# Editing a minibinder against a Verrucomicrobiota response regulator

The surface covered by the minibinder lay mainly along one helix of a response regulator from a Verrucomicrobiota bacterium. It had a nonpolar middle, acidic residues at one end and arginines on its flanks. All structures and binding outcomes described here were computed predictions, and none was measured.

Target sequence: MSLGKKILIVEDEPDFRVALRMRLEANGYDIIEADDGVRGLDAVRQQNPDLIILDVMLPRMNGFKVARLLKYSAKYKNVPLMMLTVMSQESDRKMGREVGADAYLTKPYQPQELLDTISTLVSRQPAFTSS

Starting binder sequence: SYFERVLSLFQEFLEEITDFPKAEELAEQFYNELLKLLKERGSSEEELEKLKKVYEEFKEEVKRRRQ

Backbone model:
């Protein structure tokens, strides 16, 4: 049960984006969508998501750059960020870690693994807040 | 193909939600969104009918499972 957690999905392919939204809404999450990296950054600033799910292969600004910008920001670096992408080589995963991603899953993904990872990230309990 | 990917995403979702209290509502919402995407891509009437058939069969399955 998500208890009203808000998740931003940044994904340019509409079928994958809708499928992911439907899965997460069915599990009780509130969803914000963005279809490119620039719109993703704007959504973080304006809507303050509790988790960001970010594809690497995005038009205009790729997901590694989006992640880097968010994680270099004092304001947003503590928002959990999961990469969800077809980029599956070890070098891609290493880049995900280097830009500060909190999780890295590859497409195609197992639905339960996705949901478990999301639950873990949105449920992280810092002793006195992530802020 | 794009249609086959959409159909696969739909079928996978339907299997996941079969026992959810809002299964019919969720299925209808996703069906309508996928139908819109397929129409925008110019999917054939045969493909649209195949999607509709999967949706209708799911609705019948949910009704049969009601306790």
């Amino acid at each position: 049960m998500s208890l009203g957690k808000k998740i931003l999905i940044v994904e340019d392919e509409p079928d994958f984006r809708v499928a992911l939204r439907m899965r997460l809404e069915a599990n009780g999450y509130d969803i914000i969508e963005a279809d490119d990296g620039v719109r993703g950054l704007d959504a973080v600033r304006q809507q303050n998501p509790d988790l960001i799910i970010l594809d690497v292969m995005l038009p205009r600004m790729n997901g590694f750059k989006v992640a880097r910008l968010l994680k270099y920001s004092a304001k947003y670096k503590n928002v959990p960020l999961m990469m969800l992408t077809v980029m599956s080589q070890e070098s891609d995963r290493k880049m995900g870690r280097e830009v500060g991603a909190d999780a890295y899953l590859t497409k195609p993904y197992q639905p339960q693994e996705l949901l478990d990872t999301i639950s873990t990230l949105v449920s992280r309990q810092p002793a006195f807040t992530s802020s | 193909s794009y249609f086959e990917r959409v159909l696969s995403l739909f079928q996978e979702f339907l299997e996941e939600i079969t026992d959810f209290p809002k299964a019919e509502e969720l299925a209808e919402q996703f069906y309508n969104e996928l139908l819109k995407l397929l129409k925008e891509r110019g999917s054939s009437e045969e493909e649209l009918e195949k999607l509709k058939k999967v949706y209708e069969e799911f609705k019948e399955e949910v009704k049969r499972r009601r306790q």

Target Val18, Ala19, Met22 and Ala26 formed the nonpolar strip, bordered by Glu13, Asp15, Arg21 and Arg23. The binder laid two helices and their connecting loop over it. Each mutant was made from and compared with the best design up to that point, called the parent.

## Tyr2Phe and Phe30Tyr

Binder Tyr2, on the first helix, rested against target Asp15, while binder Phe30, on the second, covered target Val18, Ala19 and Met22. If Tyr2Phe and Phe30Tyr were made, the prediction ran, binding would be severely compromised. The mutant could not be placed reliably on the target. A hydroxyl may have been costly to bury against the nonpolar strip, although its removal from position 2 could also have mattered.

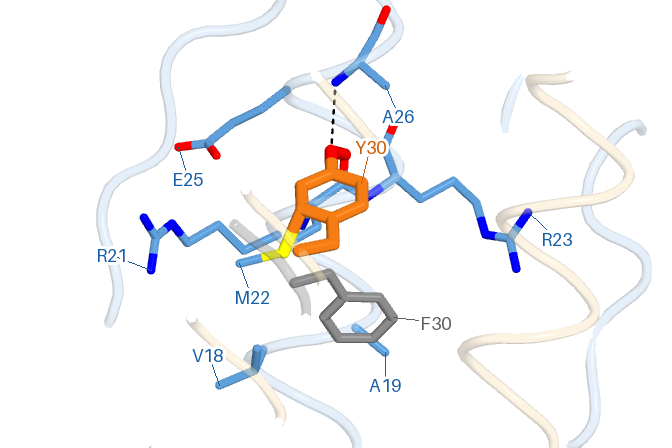
Phe30Tyr, with the old side chain in gray, the new in orange and target residues, including Val18, Ala19 and Met22, in blue. Dashes in these pictures mark polar contacts in a single prediction; the description keeps to bonds found in a majority of the models.

## Phe20Thr and Phe30Leu

Phe20Thr altered the binder's loop where it met target Ala26, and Phe30Leu removed the ring over target Val18, Ala19 and Met22. In predicted binding, the pair stood far below the parent. No dependable complex emerged, possibly because two smaller side chains left too much of the strip uncovered.

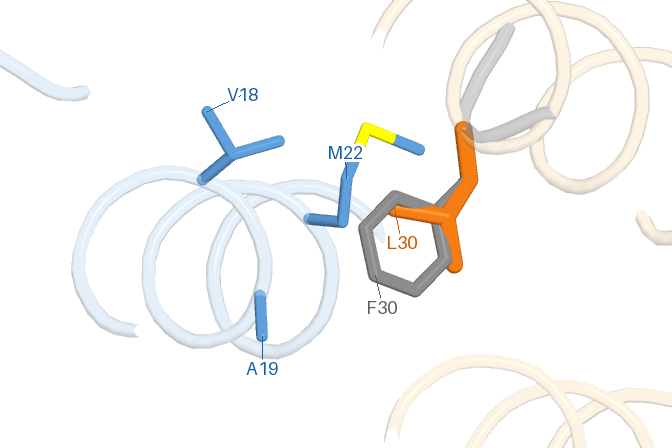
Phe30Leu, superimposed on the parent's pose, beside target Val18, Ala19 and Met22.

## Leu9Val and Phe13Asn

On the binder's first helix, Leu9 touched target Asp15, Phe16 and Ala19, and Phe13 touched target Met22, Arg23 and Ala26. The sequence containing Leu9Val and Phe13Asn was predicted to bind much more loosely. Its position on the target was uncertain. Both replacements were shorter and less suited to a helix, so packing and helical stability may each have suffered.

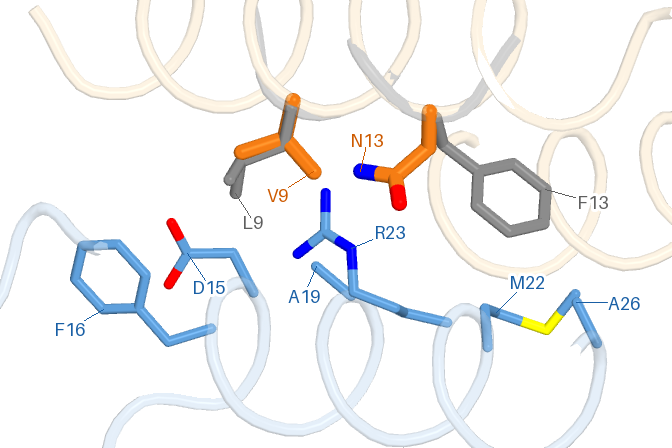
Leu9Val and Phe13Asn, overlaid on the parent's pose, with target Asp15, Phe16, Ala19, Met22, Arg23 and Ala26.

## Glu12Gln and Phe30Met

Binder Glu12, on the first helix, formed a salt bridge with target Arg23, and binder Phe30 lay across target Val18, Ala19 and Met22. In the Glu12Gln and Phe30Met mutant, predicted recognition of the target was greatly improved over the parent. Gln12 only grazed target Arg23, while Met30 kept target Ala19 and Met22 but released Val18. These reduced contacts did not explain the gain. Flexible methionine may have fitted the strip more comfortably than a rigid ring, but neither edit was tested alone. Both were carried forward in the new parent.

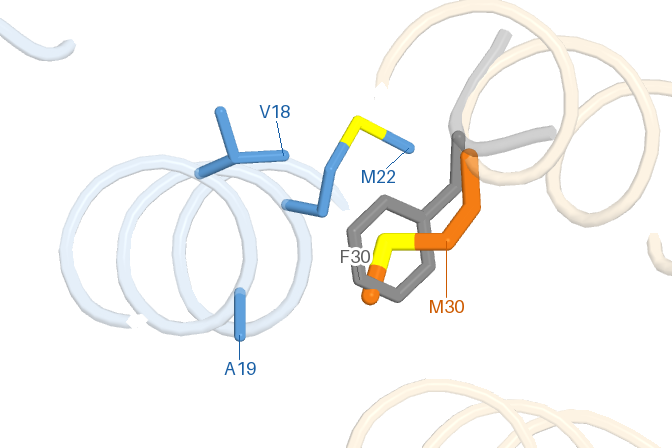
Phe30Met beside target Val18, Ala19 and Met22.

## Arg5Phe and Leu9Lys

Binder Arg5, on the first helix, formed salt bridges with target Glu13 and Asp15 and leaned on Phe16; binder Leu9 met target Asp15, Phe16 and Ala19. Given Arg5Phe and Leu9Lys, binding was expected to be essentially unaltered, and the parent was retained. The binder, however, sat differently. Phe5 brushed target Glu25, while Lys9 lay against target Met22 and formed a salt bridge with Glu25. This new pairing may have offset the loss of the arginine's bridges.

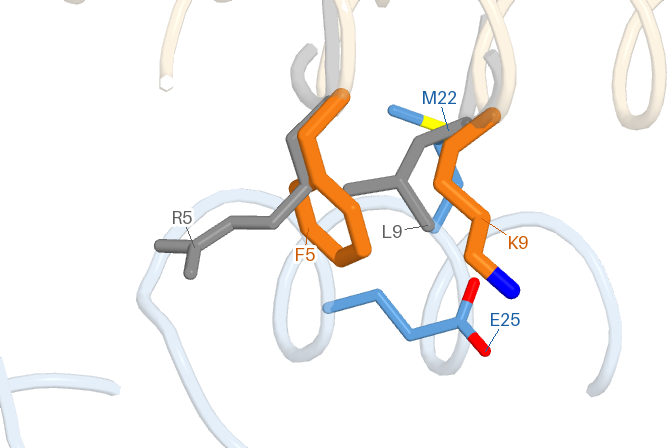
Arg5Phe and Leu9Lys near target Met22 and Glu25, with the parent superimposed on the new pose.

## Arg5His and Glu16Gln

Binder Arg5 paired with target Glu13 and Asp15. Farther along the same helix, binder Glu16 paired with target Arg23 and touched Pro111. With Arg5His and Glu16Gln, the direction of predicted binding was steeply downward. In a different pose, His5 made only glancing contact with target Glu25, and Gln16 rested on target Val18. Removing charges at both ends of the helix may have freed it from its position without supplying a substitute anchor.

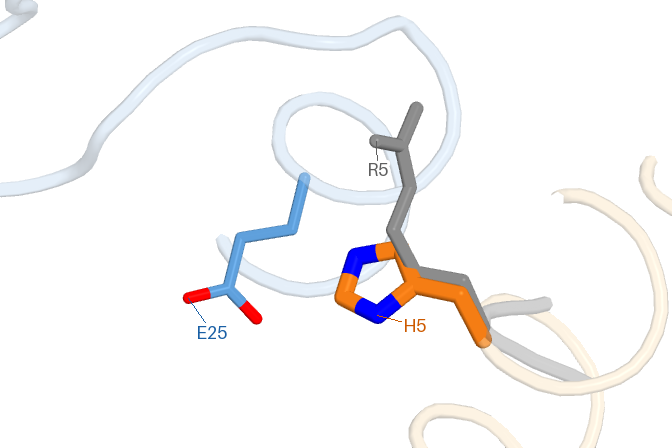
Arg5His near target Glu25, with the parent overlaid on the new pose.

## Glu16Asp and Leu34Pro

Binder Glu16 engaged target Arg23 and Pro111, whereas binder Leu34, on the second helix, scarcely reached target Val18. Were Glu16Asp and Leu34Pro introduced, modelled binding would be badly weakened. No trustworthy pose was obtained. Proline probably disturbed the helix, and the shorter aspartate may have struggled to reach the arginine.

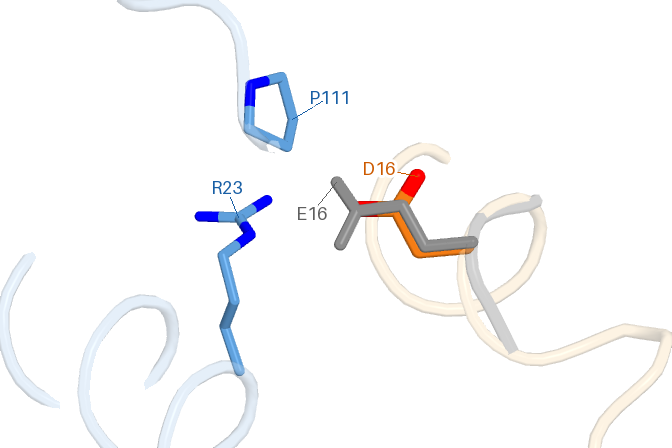
Glu16Asp, placed on the parent's pose, with target Arg23 and Pro111.

## Leu9His and Phe20Met

Binder Leu9 sat against target Asp15, Phe16 and Ala19, and binder Phe20 against target Ala26. The mutant carrying Leu9His and Phe20Met outperformed the parent in predicted binding. His9 kept the leucine's contacts and added a hydrogen bond to target Asp15, while Met20 stayed on target Ala26. Elsewhere, binder Phe13 regained contact with target Ala26, and binder Val6 left target Asp15. Histidine plausibly suited this partly polar site by both packing and hydrogen bonding, although Met20 may have contributed. This mutant became the parent.

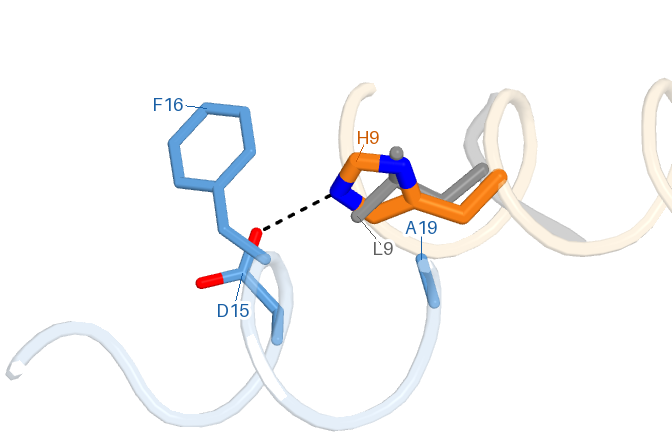
Leu9His beside target Asp15, Phe16 and Ala19.

## Glu33Trp and Leu34Tyr

On the binder's second helix, Glu33 formed a salt bridge with target Arg21 and lay against target Val18, which binder Leu34 only skimmed. The sequence containing Glu33Trp and Leu34Tyr was computed to bind far more weakly. Its placement was unresolved, but exchanging a charge pair for adjacent bulky rings may have both removed attraction and crowded the interface.

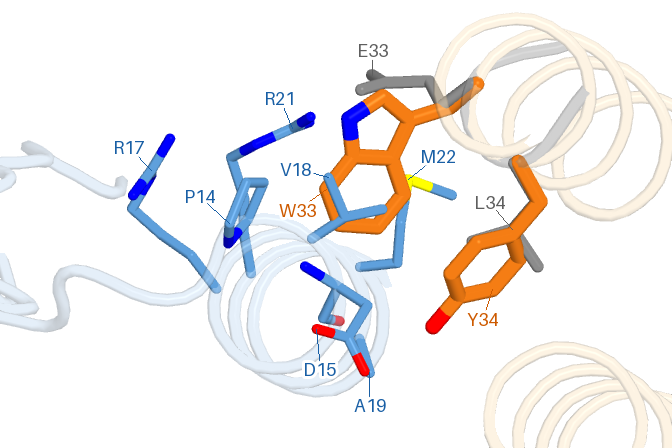
Glu33Trp and Leu34Tyr, superimposed on the parent's pose, near target residues including Val18, Arg21 and Met22.

## His9Leu and Gln12Glu

In the parent, binder His9 hydrogen bonded to target Asp15, and binder Gln12 now rested on target Pro111. In the His9Leu and Gln12Glu mutant, which restored both starting residues, predicted recognition was poorer than in the parent. Leu9 kept the packing without the hydrogen bond, and Glu12 hardly reached target Arg23. Binder Val6 returned to target Asp15, while binder Phe13 left target Ala26. The likely cost was a hydrogen bond surrendered with no salt bridge recovered.

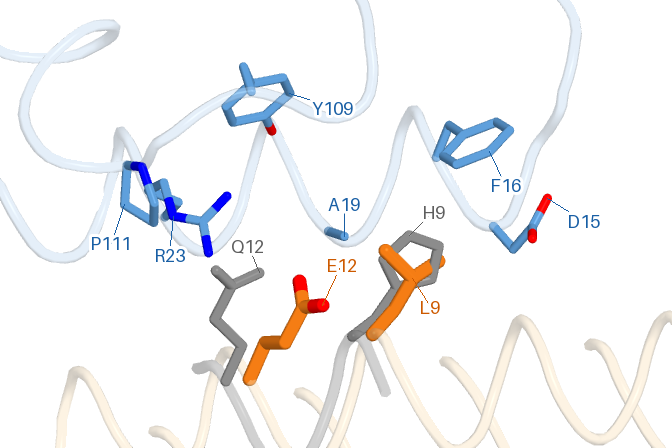
His9Leu and Gln12Glu with target Asp15, Phe16, Ala19, Arg23, Tyr109 and Pro111.

## Glu16Asp and Glu33Arg

Binder Glu16 and Glu33 paired with target Arg23 and Arg21, respectively. Given Glu16Asp and Glu33Arg, greatly diminished binding was expected. The complex could not be modelled with confidence. Shortening one acid and setting a positive charge opposite target Arg21 may have undermined both flanks at once.

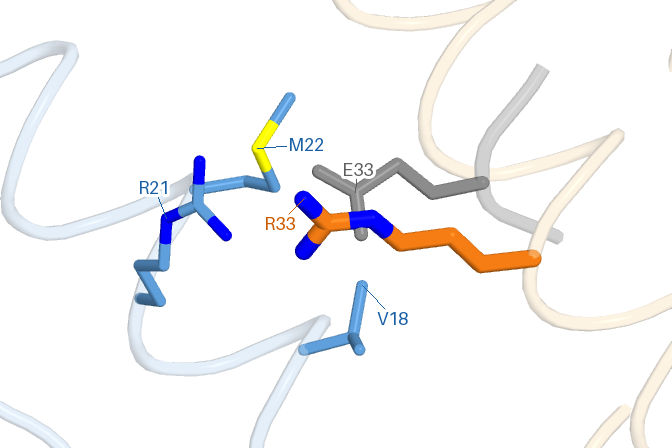
Glu33Arg beside target Val18, Arg21 and Met22.

## Tyr2Met and Phe13Met

Tyr2Met replaced the binder ring that touched target Asp15, and Phe13Met the ring spanning target Met22, Arg23 and Ala26. Predicted binding moved sharply downward, and no reliable arrangement was found. Methionine preserved nonpolar character, so one or both sites may have depended on the breadth of an aromatic ring.

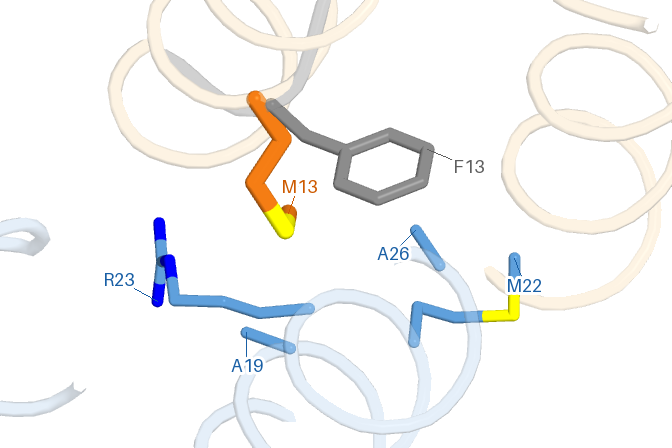
Phe13Met, overlaid on the parent's pose, with target Ala19, Met22, Arg23 and Ala26.

## Glu33Ala and Leu37Tyr

Binder Glu33 engaged target Val18 and Arg21, and binder Leu37, a turn farther along, touched target Pro14, Asp15 and Val18. If Glu33Ala and Leu37Tyr were made, binding would be expected to deteriorate greatly. The mutant had no well-defined pose. Alanine could not form the salt bridge, and tyrosine may have been too large for the leucine's site.

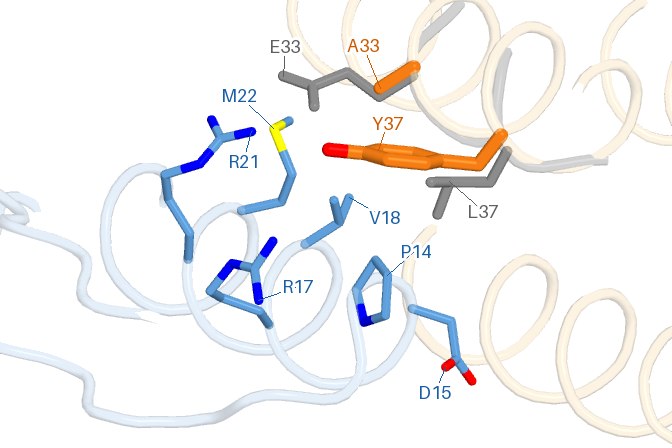
Glu33Ala and Leu37Tyr, placed on the parent's pose, near target residues including Pro14, Asp15, Val18 and Arg21.

## Gln29Ala and Leu37Asp

On the second helix, binder Gln29 lay against target Met22, and binder Leu37 against target Pro14, Asp15 and Val18. Together, Gln29Ala and Leu37Asp left predicted binding far short of the parent's. The binder's location was again uncertain. Aspartate may have been repelled by target Asp15, while alanine offered less cover to target Met22.

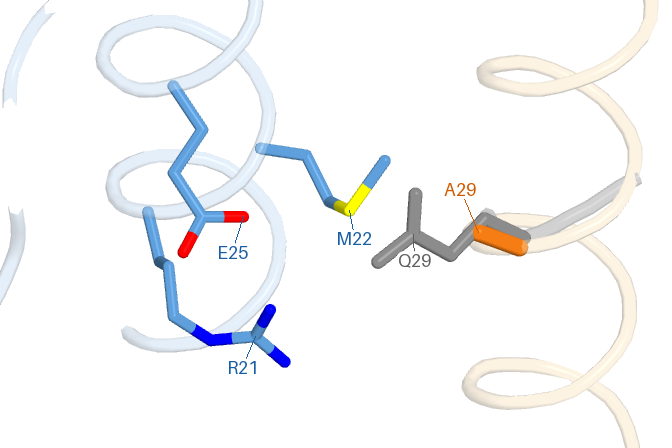
Gln29Ala, superimposed on the parent's pose, with target Arg21, Met22 and Glu25.

## His9Leu and Met20Tyr

Binder His9 contacted target Asp15, Phe16 and Ala19, and binder Met20 met target Ala26 from the loop. The sequence containing His9Leu and Met20Tyr was predicted to bind much less tightly. Both new residues kept those neighbours, but the hydrogen bond disappeared, as did the contact between binder Phe13 and target Ala26. The same losses had accompanied a smaller decline with His9Leu and Gln12Glu, hinting that tyrosine imposed a cost the contacts did not reveal.

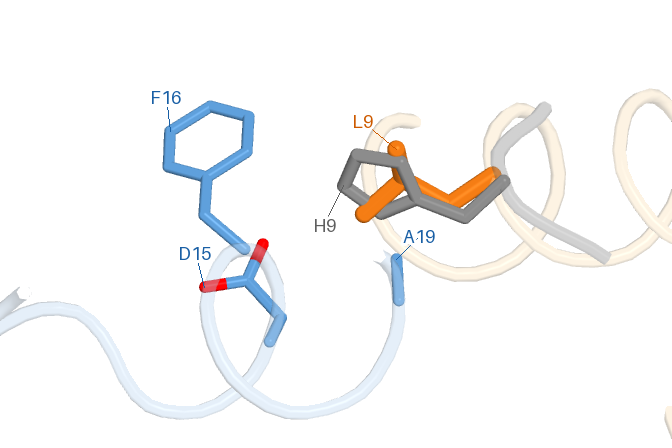
His9Leu beside target Asp15, Phe16 and Ala19.

## Arg5Pro and Leu37Phe

Binder Arg5 bridged to target Glu13 and Asp15, and binder Leu37 covered target Pro14, Asp15 and Val18. In the Arg5Pro and Leu37Phe mutant, computed recognition was far poorer than in the parent. No convincing complex was obtained. Proline removed the charge and probably distorted the first helix, obscuring any separate effect of the phenylalanine.

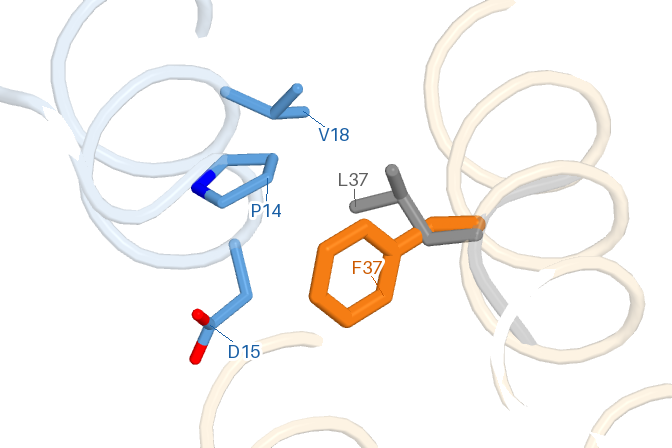
Leu37Phe, overlaid on the parent's pose, with target Pro14, Asp15 and Val18.

## Arg5Lys and Met30Phe

Binder Arg5 touched target Phe16 while pairing with Glu13 and Asp15, and binder Met30 lay on target Ala19 and Met22. Given Arg5Lys and Met30Phe, much weaker binding was expected. Lys5 kept the salt bridges but lost target Phe16, and Phe30 added target Val18. Binder His9 also lost target Phe16, and binder Met20 lost target Ala26. The ring may have held neighbouring side chains off the surface, consistent with the earlier gain involving Phe30Met, but lysine could have shared responsibility.

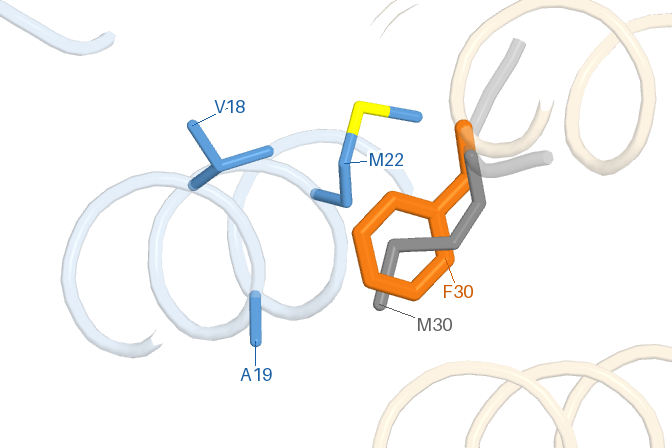
Met30Phe beside target Val18, Ala19 and Met22.

## His9Asn and Gln12Asp

His9Asn shortened the binder residue that met target Asp15, Phe16 and Ala19, and Gln12Asp the one resting on target Pro111. The predicted direction of binding was strongly downward. Asn9 made no consistent contact, and Asp12 only brushed target Arg23. Binder Val6 gained target Asp15, while binder Phe13 lost target Ala26. Asparagine could hydrogen bond in principle, but apparently lacked histidine's reach and packing surface.

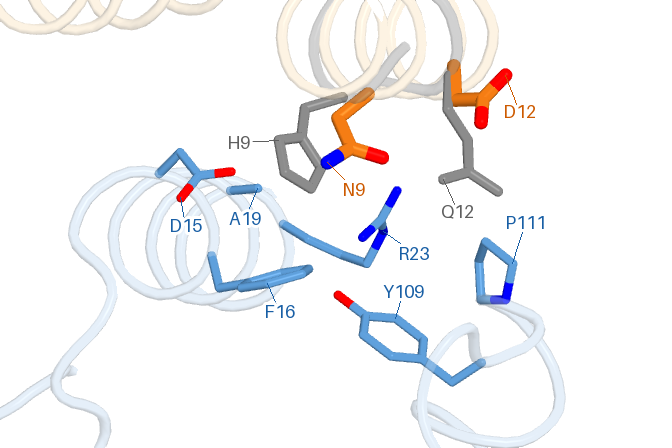
His9Asn and Gln12Asp with target Asp15, Phe16, Ala19, Arg23, Tyr109 and Pro111.

## Phe13His and Gln29Arg

Binder Phe13 spanned target Met22, Arg23 and Ala26, and binder Gln29 also touched target Met22. Were Phe13His and Gln29Arg made, predicted binding would be heavily compromised. The pose shifted, leaving His13 on target Met22 alone and Arg29 without a stable partner, while binder Arg5 lost target Phe16. More polar side chains probably suited the surroundings of target Met22 poorly.

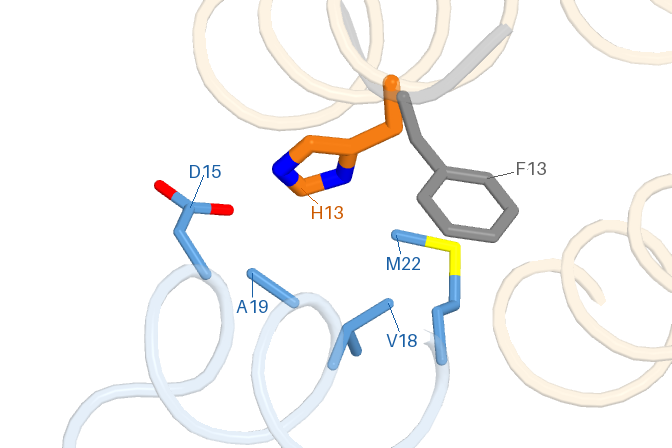
Phe13His with target Asp15, Val18, Ala19 and Met22, the parent being superimposed on the new pose.

## The design carrying Leu9His, Glu12Gln, Phe20Met and Phe30Met

The best design overall combined Glu12Gln and Phe30Met with Leu9His and Phe20Met. Its predicted binding was far better than that of the starting design, and its interface was modelled with confidence.

Final binder sequence: SYFERVLSHFQQFLEEITDMPKAEELAEQMYNELLKLLKERGSSEEELEKLKKVYEEFKEEVKRRRQ

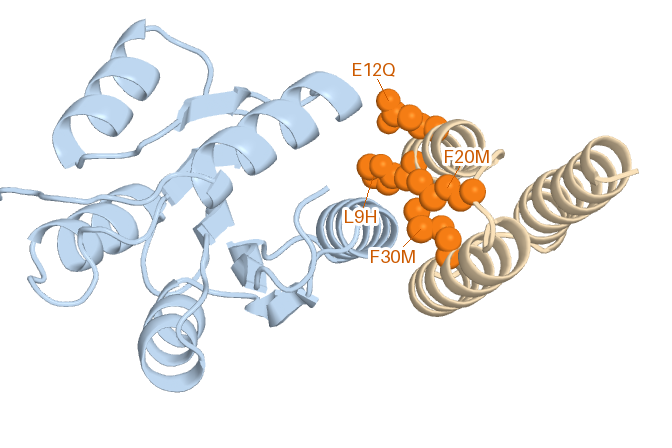
The final complex, with the target in pale blue, the binder in pale orange and side chains differing from the start as orange spheres.

Because edits always came in pairs, the preferences of individual positions remained inferences. Over the target's nonpolar strip, the predictions favored flexible methionines at binder position 30, against target Ala19 and Met22, and position 20, against target Ala26. They favored phenylalanine at position 13, across target Met22, Arg23 and Ala26, and leucine at position 37, beside target Pro14, Asp15 and Val18. Binder Tyr2, Leu26 and Gln29 completed the packing on target Asp15, Ala26 and Met22, respectively.

Around that strip, the predictions favored complementary polar side chains with sufficient reach. Binder Arg5 paired with target Glu13 and Asp15, binder His9 both packed and hydrogen bonded at target Asp15, and binder Glu16 and Glu33 met target Arg23 and Arg21. Neutral glutamine served at position 12, so not every possible salt bridge was needed. Usually disfavored were pairs of edits that removed or shortened the charged anchors, put proline in a helix, added bulky rings to the second helix, or brought polar groups onto the nonpolar strip.